# Designing a minibinder against UvsE

The target is the UV damage repair endonuclease UvsE from Bacillota.

Target sequence: MSTNIKRRLVIENDEKNYTINDVLLISSKIGIPVVFDNLHHEINGDNSDIKEIILKCRKTWREKDGLQKIHYSQQAKGKKVGKHSDTIEPKTFLNFLKKIKGIDLDIMFEVKDKNISVEKIHDILKNKAHV

Starting binder sequence: MKILNTEPPPSSKKSAKEIFEELKEFFKENGELVSSEEYDGYYILLVKVVGMNLRIDIFPDYDEILLKLQ

Co-folded model of the target and the binder:
Amino acid sequence: MSTNIKRRLVIENDEKNYTINDVLLISSKIGIPVVFDNLHHEINGDNSDIKEIILKCRKTWREKDGLQKIHYSQQAKGKKVGKHSDTIEPKTFLNFLKKIKGIDLDIMFEVKDKNISVEKIHDILKNKAHV
Amino acid sequence: MKILNTEPPPSSKKSAKEIFEELKEFFKENGELVSSEEYDGYYILLVKVVGMNLRIDIFPDYDEILLKLQ
Repeated sequence: MSTNIKRRLVIENDEKNYTINDVLLISSKIGIPVVFDNLHHEINGDNSDIKEIILKCRKTWREKDGLQKIHYSQQAKGKKVGKHSDTIEPKTFLNFLKKIKGIDLDIMFEVKDKNISVEKIHDILKNKAHV
Repeated sequence: MKILNTEPPPSSKKSAKEIFEELKEFFKENGELVSSEEYDGYYILLVKVVGMNLRIDIFPDYDEILLKLQ
């Protein structure tokens, strides 16, 4: 498989059938990066340390793949299990960041208000750096 | 760390059809190609790796191609 396709091809754990360990096994066989999805793991995973899981996923990302990326979402209150929230609740997200402190990665928000939540969190993180 | 809601810019010069054909050949060698379908610029692969069923959707406008578990 060409380098350009490997940089575009990723695999992610889902909320129903395949856990993060299943996709890590697939990755070990075909050499594609694993994107960890936090909400899918909360639904279809175990109580493993999230930081330890993300470090295992990091090993599937080579230099040519770029910086490790994860998908982050929150459960929509009162909606079907796995439905993404309308906005990212900052306290819950900041607690998640504490659990993964020290890992250099990018976070893709999967949230209905899209860039609104991204800007909200950026503003909060900027203000925390000043205090 | 960056927090994003959009995919990164395209890094490949290959078309969706070229990617589809290359992935078909790859999974014939590294797993099992179950089926392949094409619809006017949109492509679907169903593959099996270590007994797990995966679906690949290839769109001309997408930079990231996600293997979806079935």

Every structure and binding outcome here is predicted by computation, and none has been measured.

## Binder loops and strand ends

Q: Step 1 makes two substitutions in the binder's loops, E7→D and V50→L. What happens?

A: The modelled interface improves. D7 keeps the salt bridge to target K69 but gives up packing against target M108. L50, like the smaller valine, lies against target L25 and K29, and elsewhere binder D63 gains a salt bridge to target R8. Either substitution could be responsible. Both enter the working design, the best so far, on which each new step is built and judged.

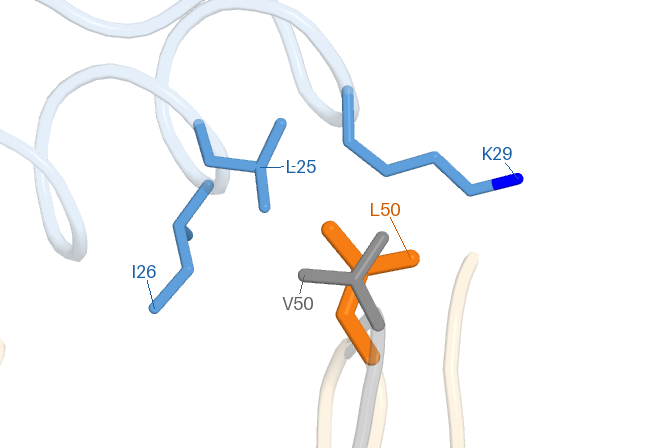
Binder V50→L beside target L25, I26 and K29, with the old side chain gray, the new one orange and target residues blue. Each close-up shows one of several predicted models, with close polar atoms joined by dashes; the text goes by what most predictions agree on, which may be fewer bonds.

Q: Step 2 trims a side chain on the binder's fourth strand with L69→A. How does the design fare?

A: The modelled interaction gets much stronger, and A69 is kept. Alanine still meets target D14 and Y18 but no longer reaches target V23, while the backbone of binder N53 gains a hydrogen bond to Y18. Leucine may crowd this spot, with a methyl group letting the neighbouring strand settle closer.

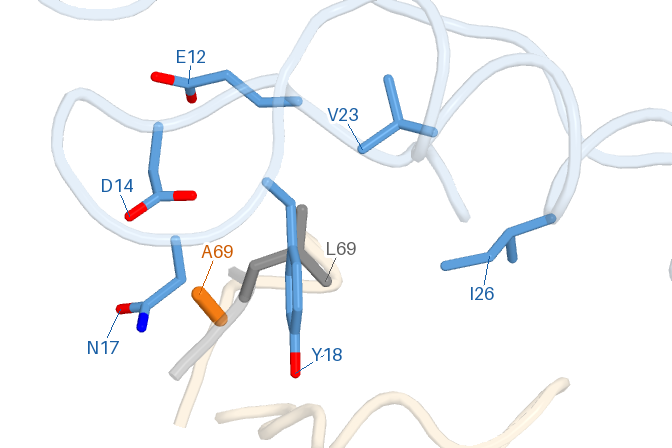
Binder L69→A among target D14, N17, Y18 and V23.

Q: What follows in step 3 from I3→L in the binder's N-terminal loop and L54→F on its third strand?

A: The modelled interface holds about level, so neither is adopted. L3 keeps target F93 and F109 and trades V118 for I107 and I121. F54 touches the same target residues as leucine: I11, Y18 and I26. One hydrophobic arrangement seems to replace a comparable one.

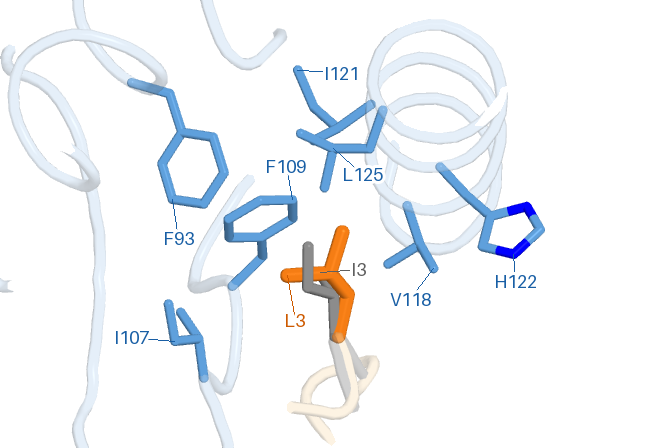
Binder I3→L with target F93, I107, F109, V118 and I121.

Q: Step 4 combines binder P8→D, in a loop, with Q70→A at the C-terminus. What is the effect?

A: The modelled interaction gets stronger, and both join the working design. Neither position has a lasting contact with the target before or after, so any effect is probably indirect. Binder D7 gains a salt bridge to target K114 and binder I3 reaches target I121, while binder N5 loses some packing. The loop may be rearranging, but the two substitutions cannot be separated.

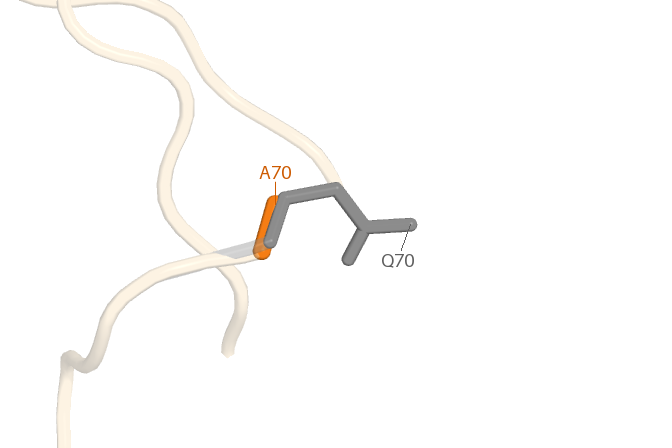
Binder Q70→A, with no target residue near enough to draw.

## The strands facing target I11, E12 and Y18

Q: Step 5 pairs binder L54→F with K68→R on the fourth strand. Does anything change?

A: The modelled interaction stays about as strong, and the working design stands. F54 again covers target I11, Y18 and I26. K68 only grazes target E12, and arginine finds no steady partner, so its longer reach yields no salt bridge.

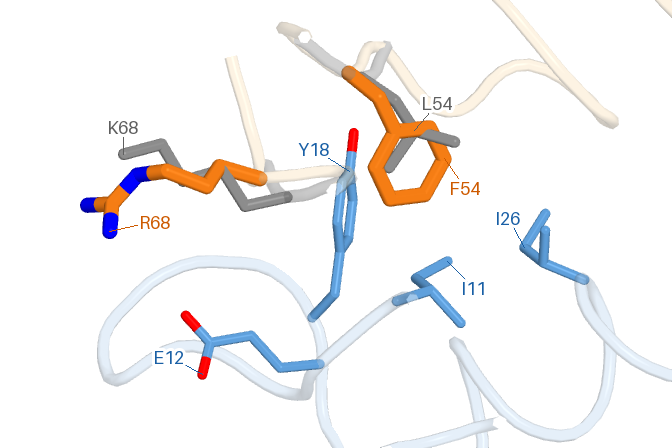
Binder L54→F and K68→R with target I11, E12, Y18 and I26.

Q: What does binder L54→F do alone, in step 6?

A: It leaves the modelled interface essentially unchanged, and L54 stays. The ring has the same partners as leucine. Nearby packing grows, including binder L66 against target I11, but binder L67 loses its backbone hydrogen bond with target E12. These shifts may offset each other.

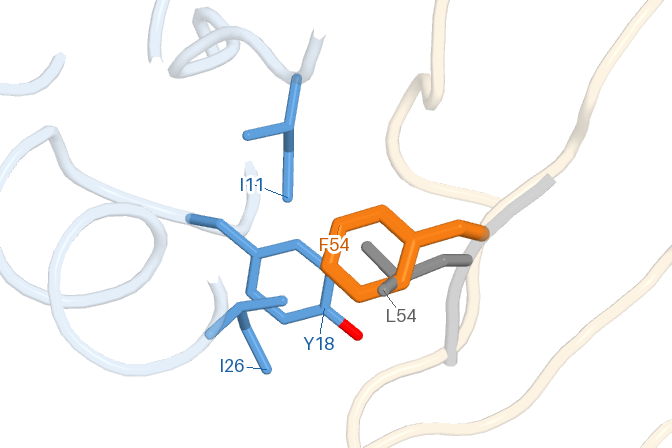
Binder L54→F against target I11, Y18 and I26.

## The binder's N-terminal loop

Q: In step 7, binder I3→L comes with another loop substitution, S15→L. How does the pair perform?

A: The modelled interface deteriorates, and both are dropped. L3 holds target F109, I121 and H122 but loses F93 and V118. Position 15 makes no steady contact in either form, although nearby binder S12 loses its hydrogen bond to target R8. Since I3→L is part of a neutral pair in step 3, it cannot simply take the blame.

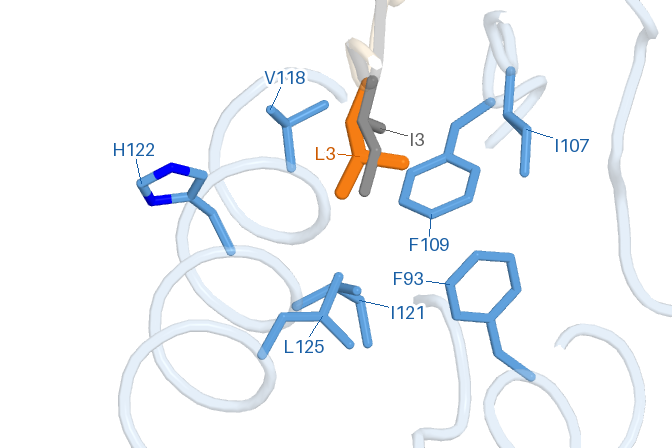
Binder I3→L amid target F93, F109, V118, I121 and H122.

Q: And if step 8 combines binder I3→L with its neighbour K2→R?

A: There is little change in the modelled interaction, and neither is kept. R2 preserves the backbone hydrogen bonds to target D106 and I107 and adds a salt bridge to D106. L3 again loses target F93 and V118. The new charge pair might compensate for that packing, or both differences might matter little.

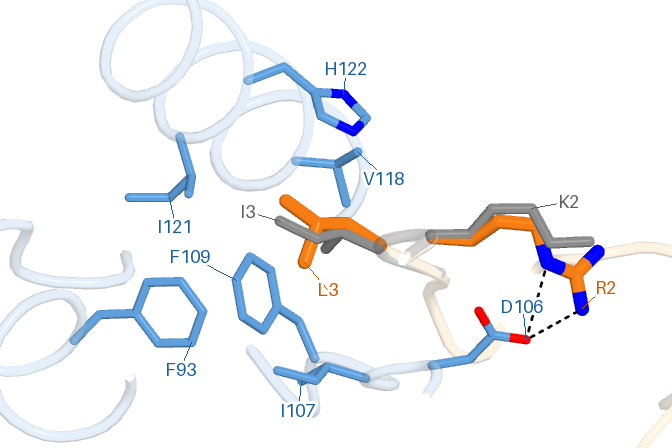
Binder K2→R and I3→L with target F93, D106, I107, F109 and V118.

Q: Step 9 removes a methyl group from the same binder loop with T6→S. What results?

A: The modelled interface is about as good as before, so T6 remains. Threonine hydrogen-bonds to target K114, whereas serine rests against target M108. That particular hydrogen bond appears replaceable.

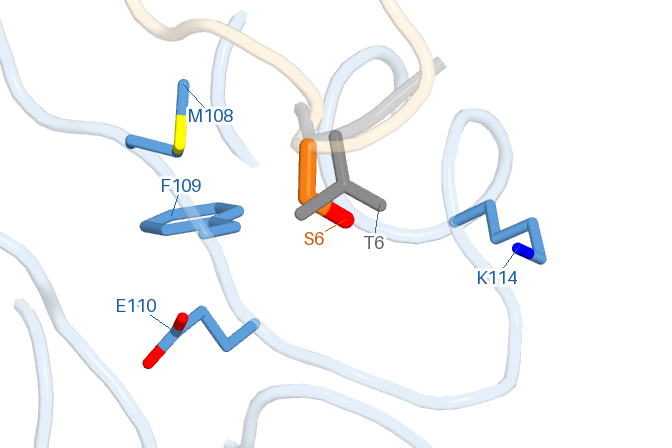
Binder T6→S near target M108, F109, E110 and K114.

## Around target I30 and K69

Q: Step 10 puts F26→L into the binder's first helix. How does the model respond?

A: The modelled interaction gets weaker, and F26 is retained. Phenylalanine spans target M1, I30 and I32, while leucine reaches only M1. Binder F27 and N30 also lose touch with target I30. The broad aromatic ring probably covers this hydrophobic patch in a way the smaller side chain cannot.

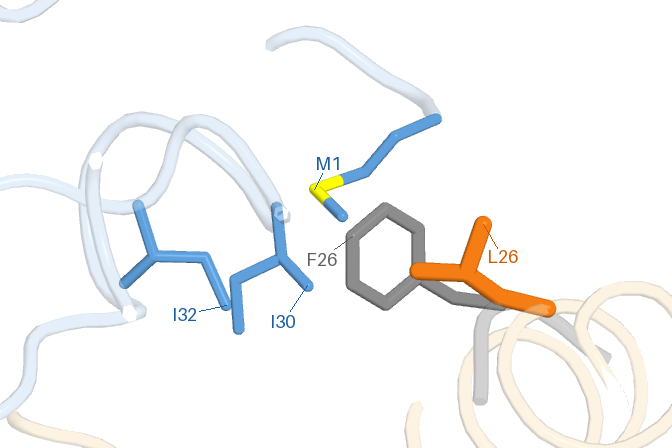
Binder F26→L beside target M1, I30 and I32.

Q: Step 11 joins binder K2→R to E64→H, just before the fourth strand. What comes of it?

A: The modelled interface deteriorates sharply, and the pair is discarded. E64 forms a salt bridge with target K69, hydrogen-bonds to target H71 and packs against target V10 and M108. Histidine, usually uncharged, merely brushes target R7, R8 and K69. R2 gains its salt bridge to target D106 but loses a backbone hydrogen bond there. The neutral result with K2→R in step 8 makes the lost acid a plausible explanation, though E64→H is not tested alone.

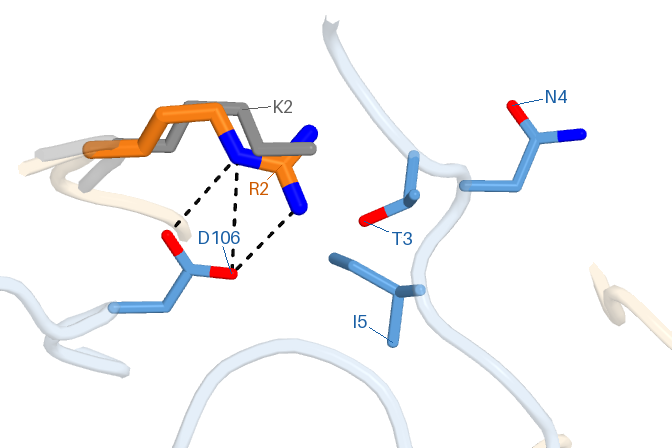
Binder K2→R with target T3, N4, I5 and D106.

## Around target I5, Y18 and L25

Q: Step 12 reverses an earlier binder substitution with L50→V and adds K68→W. What is the outcome?

A: The modelled interaction weakens, so L50 and K68 stay. Valine touches target K29 but loses target L25. Tryptophan gives up lysine's faint contact with target E12 and finds no replacement, while binder L66 parts from target H71. Shorter reach at 50, unused bulk at 68, or both could be the cause.

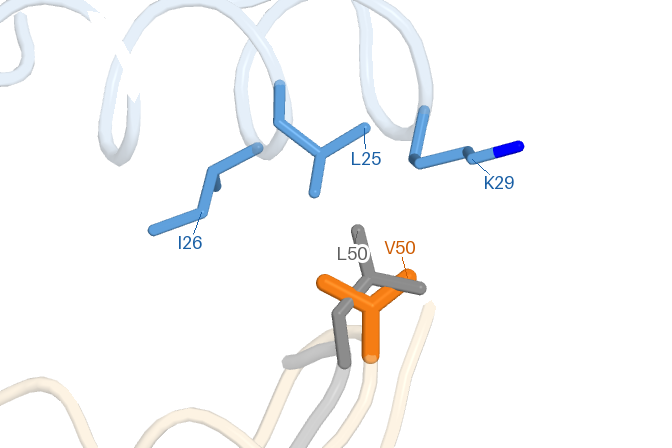
Binder L50→V next to target L25, I26 and K29.

Q: Step 13 makes I19→Y in the binder's first helix and M52→I on its third strand. How do they fare?

A: The modelled interaction gets much weaker, and neither is carried forward. Y19 keeps target I5, adds N4 and R8, and hydrogen-bonds to R8. I52 retains methionine's partners, target Y18 and I26. These direct contacts do not explain the drop. Losses elsewhere may contribute: binder S12 no longer bonds to target R8, and binder L54 leaves target I11.

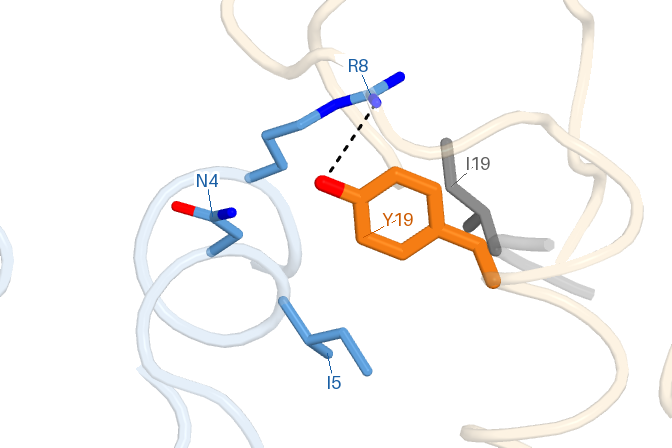
Binder I19→Y with target N4, I5 and R8.

Q: What about N53→L, on the binder's third strand, in step 14?

A: The modelled interface is much the same, and N53 stays. This position hydrogen-bonds to target Y18 through its backbone, which leucine supplies equally well. That likely explains why swapping a polar side chain for a nonpolar one matters so little.

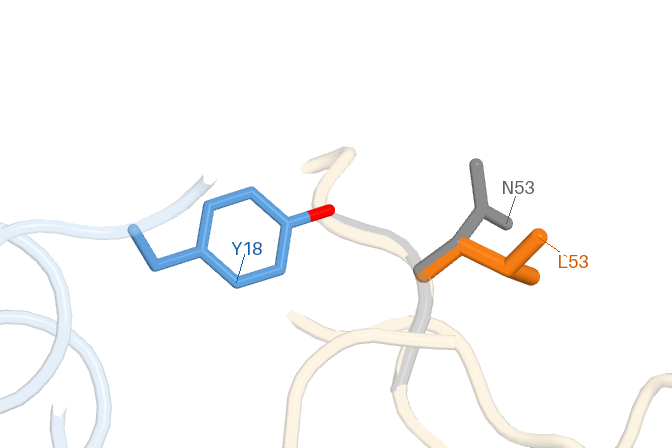
Binder N53→L near target Y18.

Q: Step 15 introduces an amide next door with binder M52→Q. What does it do?

A: The modelled interface deteriorates, so the working design keeps methionine. Glutamine still lies against target Y18 and I26 and even adds a hydrogen bond to Y18. Placing a polar group against this largely nonpolar surface may cost more in lost hydration than the bond repays.

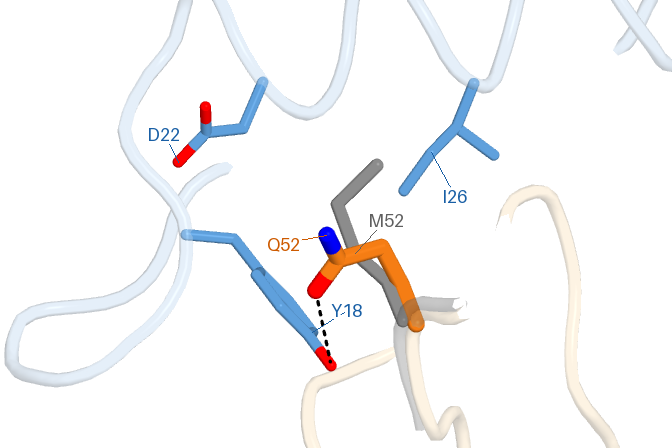
Binder M52→Q beside target Y18, D22 and I26.

Q: Step 16 tries an aromatic ring there with binder M52→F. How does it compare?

A: The modelled interaction holds steady, and M52 remains. Phenylalanine keeps target Y18 and I26 and extends to D22 and L25, while binder A69 loses target D14. The site seems to accept a larger nonpolar group without rewarding it.

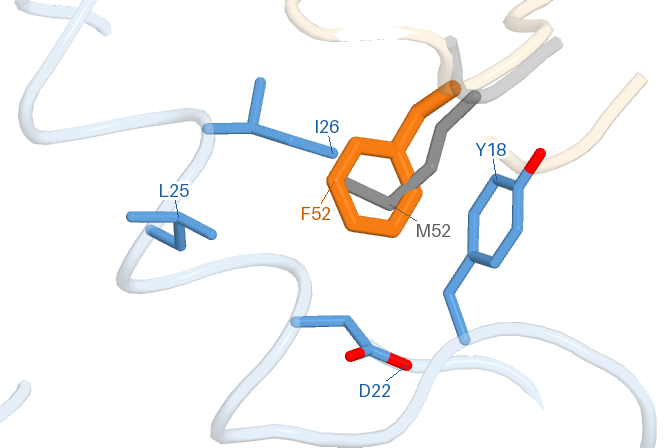
Binder M52→F against target Y18, D22, L25 and I26.

## The target's strands and the patch around F109

Q: Step 17 enlarges two binder side chains, with I3→W in the N-terminal loop and I65→Y on the fourth strand. What happens?

A: The modelled interaction gets weaker, and both are set aside. The binder shifts on the target. W3 keeps only target F109, losing F93, V118, I121 and H122. Y65 preserves its backbone pairing with target R8 and V10, but its side chain moves from R8 and L9 to R7. Binder K2 also loses target D106. Excess bulk at either position could drive the shift.

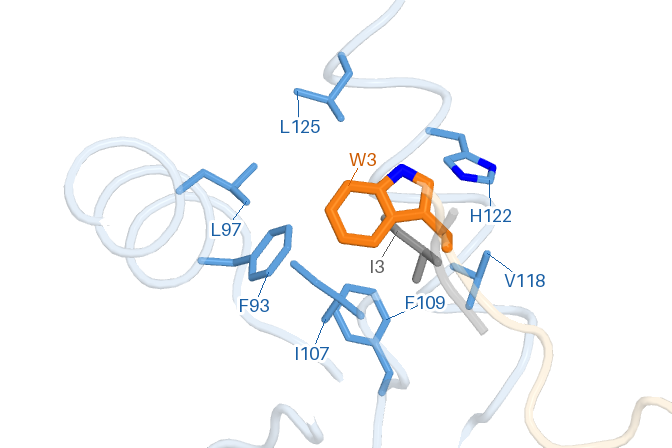
Binder I3→W among target F93, F109, V118 and H122.

Q: Step 18 alters the binder's N-terminus with M1→F. What is the effect?

A: The modelled interface deteriorates, and methionine is kept. Phenylalanine retains target L97 and I107 and adds L125, so the contacts offer no clear reason. A flexible chain may fit here more comfortably than a rigid ring.

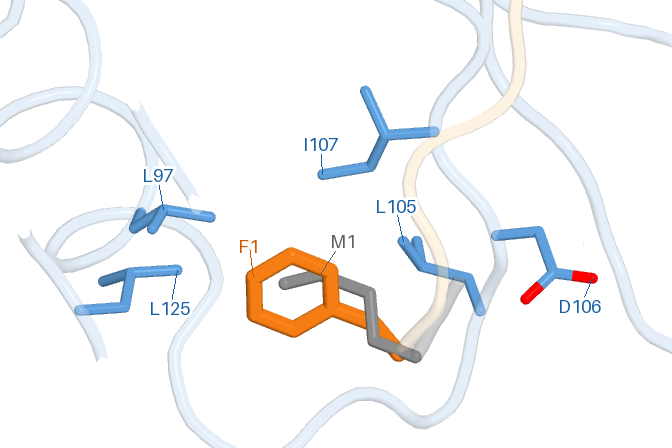
Binder M1→F with target L97, I107 and L125.

## The whole interface

The best design overall is the working design from step 4, carrying E7→D, P8→D, V50→L, L69→A and Q70→A. Its modelled interaction is much stronger than that of the starting binder, and its interface is predicted with confidence.

Final binder sequence: MKILNTDDPPSSKKSAKEIFEELKEFFKENGELVSSEEYDGYYILLVKVLGMNLRIDIFPDYDEILLKAA

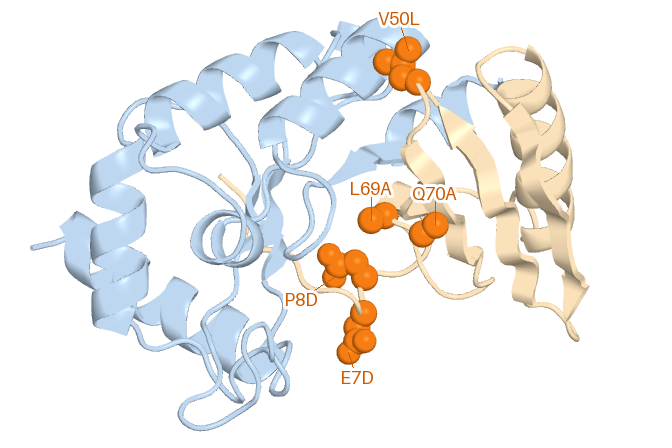
The final complex, with the target pale blue, the binder pale orange and side chains that differ from the start as orange spheres.

The predictions favor a binder that pairs its backbone with two target strands: binder K2 and L4 with target I107 and F109, and binder I65 and L67 with target R8, V10 and E12. Around that frame they favor nonpolar side chains, namely flexible methionine at binder position 1, a medium aliphatic residue at 3, phenylalanine at 26, methionine or phenylalanine at 52, and leucine or phenylalanine at 54. The clearest single gain comes from a small residue at 69, facing target D14 and Y18.

On the less certain evidence of paired substitutions, the predictions also favor leucine at 50, glutamate at 64 toward target K69 and H71, and aspartate at 7 toward target K114. They disfavor phenylalanine at 1, leucine at 26 or 69, and polar glutamine at 52. Large aromatics at 3, 19, 65 and 68 deserve caution too, since each appears only in a pair that weakens the modelled interaction.